# Reading a nanobody interface on a DUF3104 protein

How does a binder cover a surface where greasy side chains lie among charged ones? Burying hydrophobic groups is generally favorable, but stripping water from a charge is costly unless a partner compensates. This site on a DUF3104 domain-containing protein from Synechococcales poses that problem across its strands and loops.

Target sequence: MQSYKADSMPTENLNQGDCVQLLDEENLFQIIGIDTEHEKCWVRQWPLLPKGSPVFEISIQQIASP

Starting nanobody (VHH) sequence: QVQLQESGGGLVQAGGSLRLSCTTSGFIDENSAISWFRQAPGEEREFVGAIVLVVDDTDYADSVEGRFTISRDNAKNTFYLQMNSLKTEDTAVYYCARRDVTERRDYEPSDFDVWGQGTQVTVSS

Co-folded model of the target and the binder:
């Protein structure tokens, strides 16, 4: 059975420092680091929040297409 | 389990500087956030800043941004909080703490699993 992924963003188009949108979210997030081998990255909310913007881990599949 | 121990606290005049140390008693996994918190009498612990080891990234509360800097010295198993331009409102017990980096999006003290015992910083006018 073949599956087709039309909406996934390719990992080759992600760069550290990019601001991206996550699926089903309105805020932007800055990519702080990328681990393409394990298909994950670390991001923080952008712009920075007054009490700090924690870096957190996401699956790359959570990144919305630009 | 790793242990954390703060040192370097003391009495300093407003406008002065102080460097706190957080020494670890063992290996700190690179998937860790090392954070400084502070607590004034009668108040809740307040986030000051963090370094996320796997990406070597620092973040600070707005109230200390530009005045405080977190760094690490791997050879000494130590994290530092350099505090410049100190104000009387910086008076507090300062704690270092550790948690895993996860999908959590806040610096809630309850998410940190290892804490030091704290070091007192007193800023006089």
């Amino acid at each position: 059975m073949q599956s087709y992924k039309a909406d996934s963003m390719p990992t080759e188009n992600l760069n550290q420092g990019d601001c991206v949108q996550l699926l089903d979210e309105e805020n932007l997030f800055q990519i702080i680091g990328i681990d393409t081998e394990h298909e994950k990255c670390w991001v923080r909310q952008w712009p920075l929040l007054p009490k700090g913007s924690p870096v957190f881990e996401i699956s790359i599949q959570q990144i919305a297409s630009p | 389990q790793v242990q954390l121990q703060e040192s370097g606290g003391g009495l300093v005049q407003a406008g002065g500087s102080l460097r706190l140390s957080c020494t670890t008693s063992g290996f700190i996994d690179e998937n860790s956030a090392i954070s400084w918190f502070r607590q004034a009498p009668g108040e809740e612990r307040e986030f000051v800043g963090a370094i996320v080891l796997v990406v070597d990234d620092t973040d600070y509360a707005d109230s200390v941004e530009g005045r405080f800097t977190i760094s690490r010295d791997n050879a000494k198993n130590t994290f530092y909080l350099q505090m410049n331009s100190l104000k009387t409102e910086d008076t507090a017990v300062y704690y270092c703490a550790r948690r895993d980096v996860t999908e959590r999006r806040d610096y809630e003290p309850s998410d940190f699993d290892v804490w030091g015992q704290g070091t007192q910083v007193t800023v006089s006018s």

All structures and binding changes described here are computed predictions, not laboratory measurements. Numbering runs sequentially along each chain rather than following an antibody scheme. Each step alters the best design so far, the incumbent, and is compared with it.

At the start, the binder's CDR2 loop lies against target Ile32, Trp42, Arg44 and Val55, while Tyr107 in CDR3 rests on the target loop from Gly52 to Pro54.

## Step 1

For the Val54 to Asp variant in CDR2, which way does binding change, if at all?

Prediction: Binding deteriorates sharply. Binder Val54 sits against target Trp42, and with Asp the binder has no reliable placement. A charge is probably a poor replacement for a hydrophobic group beside this ring. The starting design remains the incumbent.

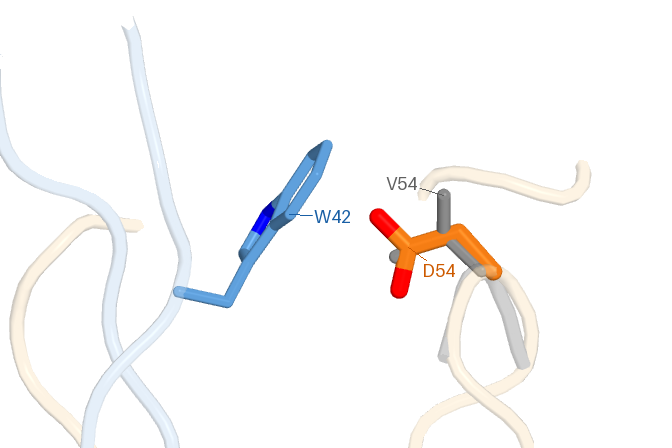
Val54 to Asp, overlaid on the earlier pose, with the old side chain gray, the new one orange and target Trp42 blue. In every panel, a dashed line is a polar contact in that particular model; a bond that most other predictions lack is treated as absent in the text.

## Step 2

Suppose Val54 to Trp is present instead. Does the nanobody become a poorer binder?

Prediction: Yes, a much poorer one. Valine's contact with target Trp42 again gives way to an uncertain complex, and the substitution is dropped. Since both Asp and Trp fare badly, the position seems to need a side chain that is compact as well as hydrophobic.

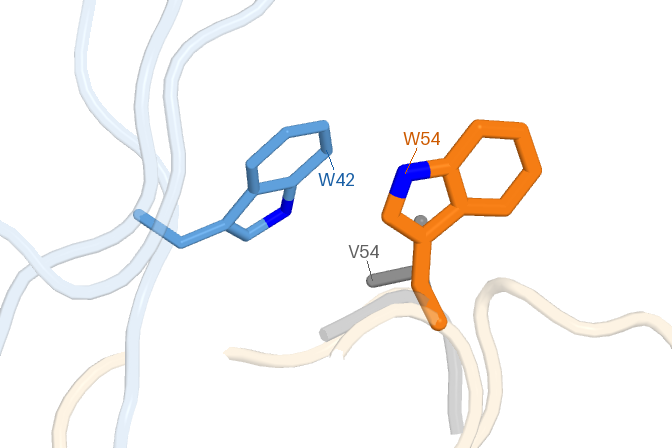
Val54 to Trp, overlaid on the earlier pose beside target Trp42.

## Step 3

In what direction, if any, does Arg104 to Met in CDR3 move binding?

Prediction: Downward. Binder Arg104 only grazes target Phe56, yet the Met variant cannot be placed with confidence. So slight a contact does not explain the loss. Arg stays.

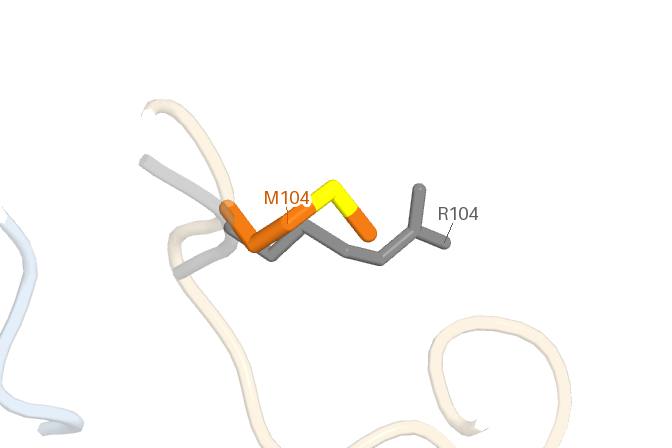
Arg104 to Met, with no target residue near enough to draw.

## Step 4

Would Asp57 to Phe in CDR2 make binding worse or better?

Prediction: Far better. Binder Asp57 touches target Ile32 and forms a salt bridge with target Arg44. Phe gives up the bridge but lies against both residues and target Val55, suggesting that nonpolar coverage is worth more here than the charge pair.

Elsewhere, binder Glu108 gains a salt bridge with target Lys51, binder Asp59 loses its hydrogen bond to the target Ser53 backbone, and framework Asp62 lets go of target Pro50. This variant becomes the incumbent.

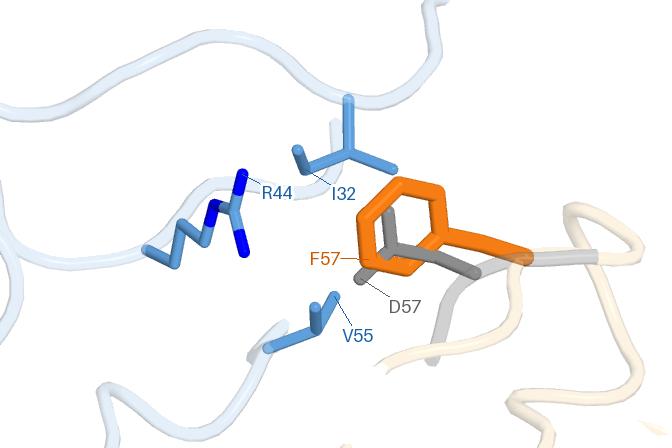
Asp57 to Phe, with target Ile32, Arg44 and Val55.

## Step 5

If Val101 to Arg is introduced in CDR3, what happens to binding?

Prediction: Binding decreases greatly. In the incumbent, Val101 makes a backbone-to-backbone hydrogen bond with target Glu57. With Arg, no dependable arrangement emerges, perhaps because a long, charged side chain cannot fit where the backbones meet. Val is retained.

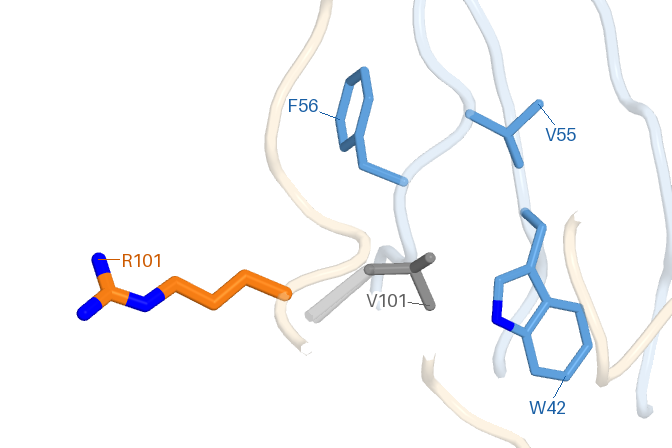
Val101 to Arg, overlaid on the earlier pose with target Trp42, Val55 and Phe56.

## Step 6

How does predicted affinity respond to Val101 to Ser?

Prediction: It falls steeply. The backbone bond to target Glu57 disappears, as does the hydrogen bond from binder Arg99 to the target Val55 backbone. Ser and Arg both have the same backbone groups as Val, so valine's branched, nonpolar side chain probably helps hold this stretch in register. The incumbent stands.

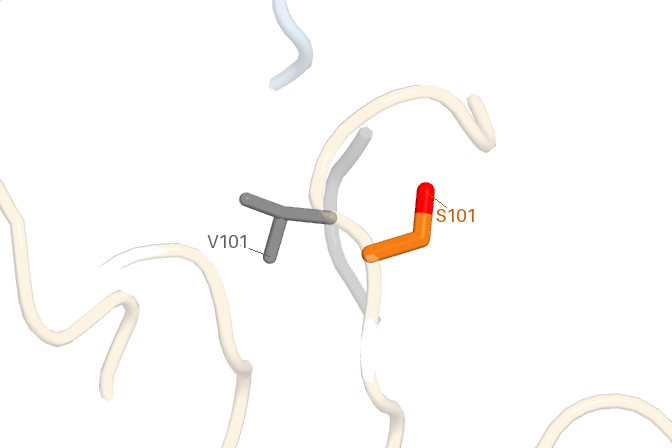
Val101 to Ser, with the old binder overlaid on the new pose and no target residue close enough to show.

## Step 7

For the Arg105 to Gly variant in CDR3, what is the direction of any change in binding?

Prediction: Binding improves. Either residue merely brushes target Pro54, so direct contacts do not account for the gain. Glycine may let the loop bend more comfortably. Gly105 is carried forward.

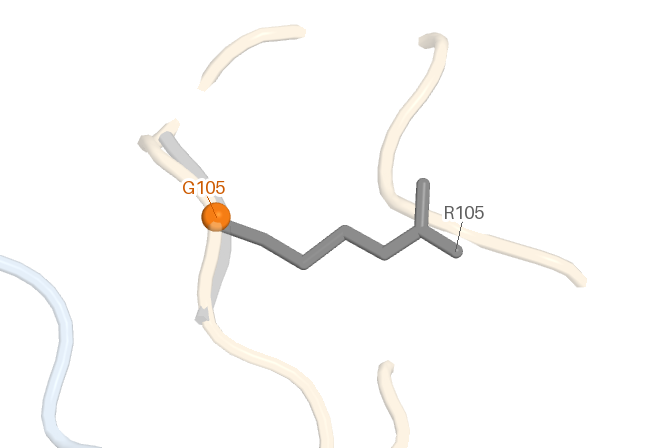
Arg105 to Gly, with no target residue within drawing range.

## Step 8

Suppose CDR3 carries Glu108 to Gly. Is the result a poorer binder?

Prediction: No, about as good as before. Position 108 loses its salt bridge with target Lys51, but binder Glu44 pairs with that lysine instead, which may compensate. Binder Val55 also loses contact with target Ile32. The incumbent keeps Glu108.

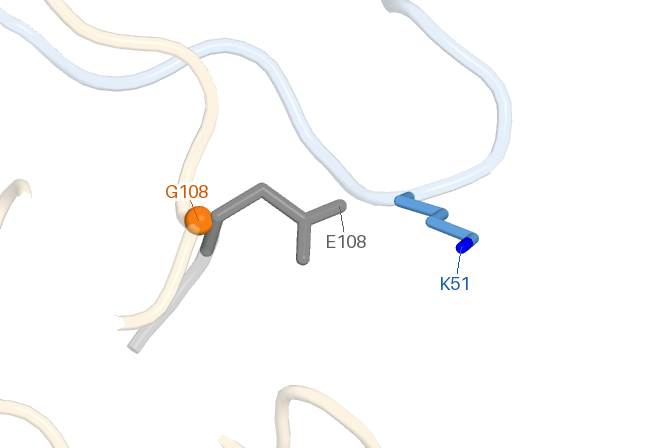
Glu108 to Gly, with target Lys51.

## Step 9

Which way, if either, does Ala33 to Glu in CDR1 move binding?

Prediction: Upward. Binder Ala33 has no consistent contact with the target, whereas the longer Glu just reaches target Pro54. That light touch leaves the reason for the gain unclear. Glu33 joins the incumbent.

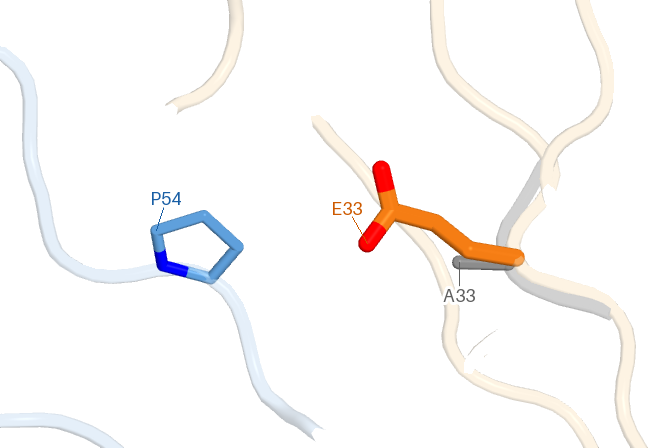
Ala33 to Glu, with target Pro54.

## Step 10

Would Asp59 to Thr in CDR2 leave the nanobody worse at binding or better?

Prediction: Neither. Binder Asp59 lightly touches target Arg44 and Ser53. Thr makes a hydrogen bond to that arginine, while binder Arg104 loses one to target Gln45. The two changes may offset each other, and Asp59 stays.

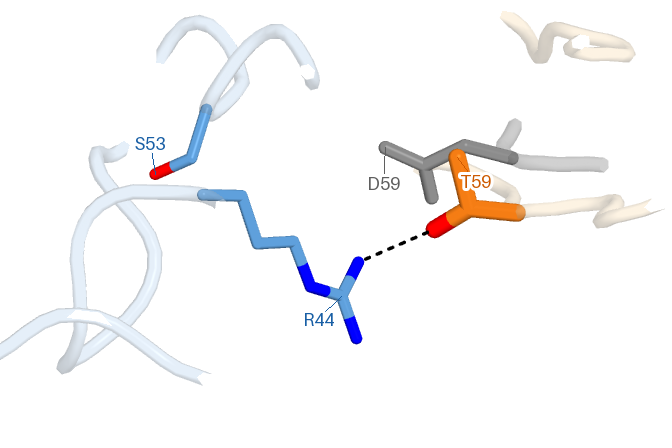
Asp59 to Thr, with target Arg44 and Ser53.

## Step 11

What happens to binding when Asp106 to Leu is introduced in CDR3?

Prediction: Binding stays about level. Binder Asp106 skims target Pro54, and Leu skims both that proline and target Leu49. The position seems too peripheral for extra hydrophobic surface to matter. The substitution is not kept.

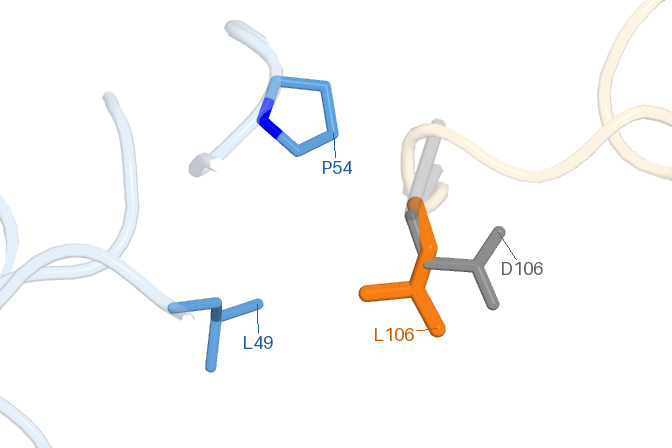
Asp106 to Leu, with target Leu49 and Pro54.

## Step 12

What change in predicted affinity, if any, follows from Asp59 to Glu?

Prediction: It falls. Where binder Asp59 makes only glancing contacts, Glu forms a salt bridge with target Arg44 and a hydrogen bond to the target Ser53 backbone. These gains do not explain the decline, though ordering and dehydrating a longer charged side chain may cost more than they return. Asp59 remains.

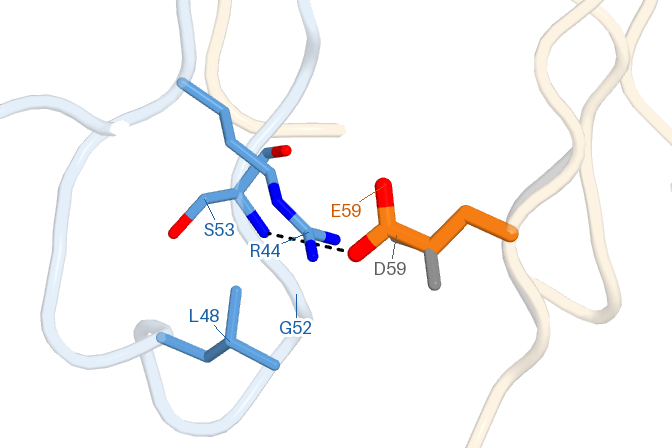
Asp59 to Glu, with target Arg44, Leu48, Gly52 and Ser53.

## Step 13

For the Val52 to Glu variant in CDR2, which way does any change in binding go?

Prediction: Binding deteriorates severely. Binder Val52 nestles against target Val55, while the Glu variant finds no convincing position on the target. A carboxylate is probably costly to bury at this nonpolar contact. The incumbent is unchanged.

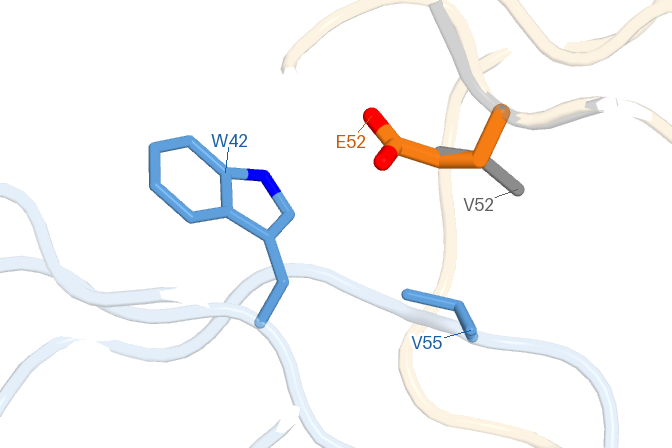
Val52 to Glu, overlaid on the earlier pose with target Trp42 and Val55.

## Step 14

Suppose Gly105 to Phe is present. Does that make a poorer binder?

Prediction: Yes, a far poorer one. Like Gly, Phe hardly meets target Pro54, and binder Arg99 loses its hydrogen bond to the target Val55 backbone. Gly outranks both Arg and Phe, suggesting that the loop needs small size or backbone freedom here. Gly105 is retained.

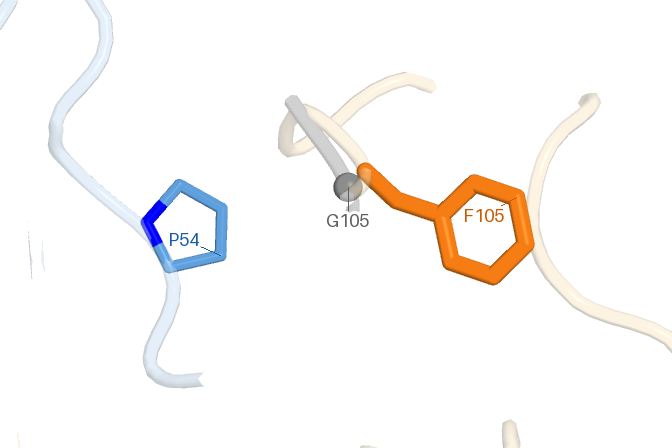
Gly105 to Phe, with target Pro54.

## Step 15

In what direction, if any, does Arg104 to Met move binding in the present incumbent?

Prediction: Steeply downward. Binder Arg104 now forms a salt bridge with target Glu25, hydrogen-bonds to target Gln45 and lies against target Phe29 and Phe56. Met still touches the glutamate and both rings but makes neither polar bond.

The binder also loses the bonds from Arg99 and Val101 to the target backbone, along with the Glu108 salt bridge. New contacts from binder Phe47 and Asp59 to target Gly52, and from Asp59 to the target Ser53 backbone, apparently cannot compensate. The penalty exceeds that in step 3, plausibly because Arg104 is now more engaged. Arg is kept.

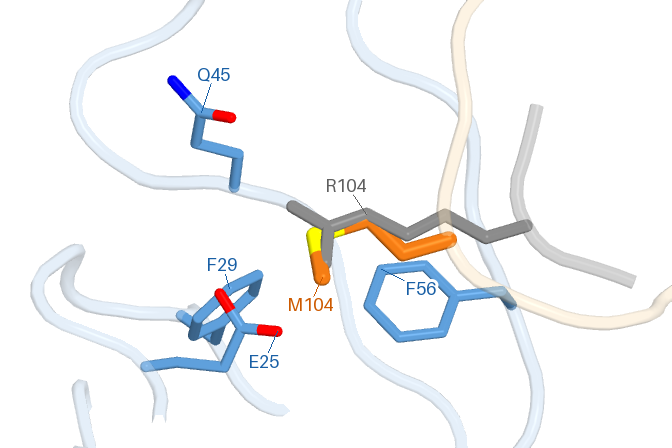
Arg104 to Met, with target Glu25, Phe29, Gln45 and Phe56.

## Step 16

Would Phe57 to Asp, restoring the starting residue, make binding worse or better?

Prediction: Worse. Binder Phe57 here covers target Ile32 and Val55. Asp keeps the first contact and recovers the salt bridge with target Arg44, but loses the second. As in step 4, nonpolar coverage appears more valuable, and Phe57 stays.

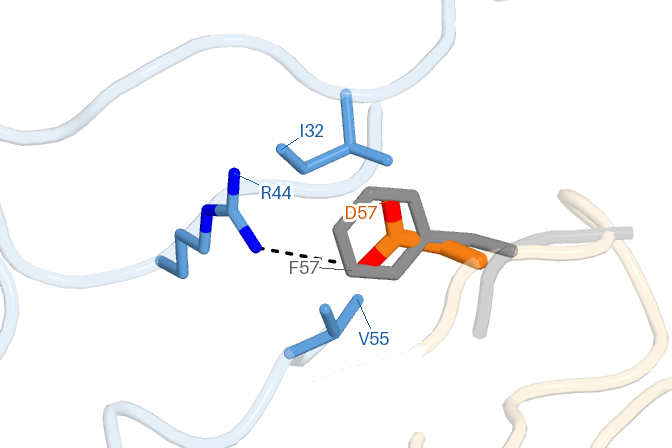
Phe57 to Asp, with target Ile32, Arg44 and Val55.

## What this target wants from a binder

The best design of the series carries Ala33 to Glu, Asp57 to Phe and Arg105 to Gly. Its predicted binding is far better than that of the start, and its interface is modelled with confidence.

Final sequence: QVQLQESGGGLVQAGGSLRLSCTTSGFIDENSEISWFRQAPGEEREFVGAIVLVVDFTDYADSVEGRFTISRDNAKNTFYLQMNSLKTEDTAVYYCARRDVTERGDYEPSDFDVWGQGTQVTVSS

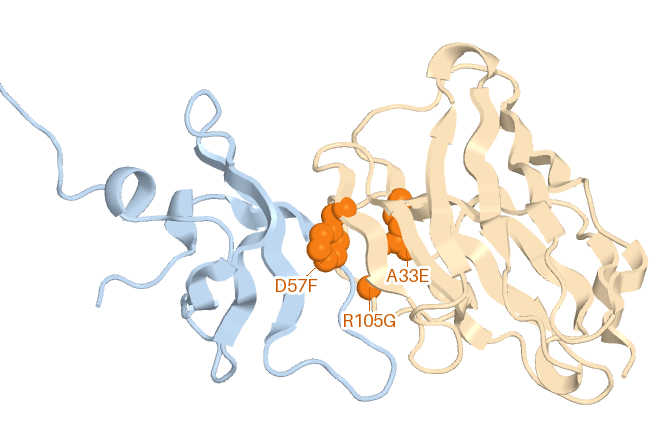
The whole final complex, with the target pale blue, the binder pale orange and side chains that differ from the start as orange spheres.

In CDR2, the predictions favor a hydrophobic face: compact valines at binder positions 52 and 54 against target Val55 and Trp42, and Phe57 over target Ile32 and Val55. Binder Val55 extends this face and binder Tyr107 covers the neighboring target loop, though neither is varied here.

In CDR3, they favor Val101 and Arg99 bonded to the target backbone, with Arg104 supplying charge, hydrogen bonding and packing together. They also prefer Gly at binder position 105 and, in CDR1, Glu at 33, despite little direct contact. Binder positions 106 and 108 tolerate the substitutions tried.

The predictions argue against acidic residues at binder positions 52, 54 and 57, bulk at 54 or 105, Arg or Ser at 101, Met at 104 and Glu at 59. A salt bridge to target Arg44 is not enough reason to choose a residue, since both substitutions that create one lower predicted binding.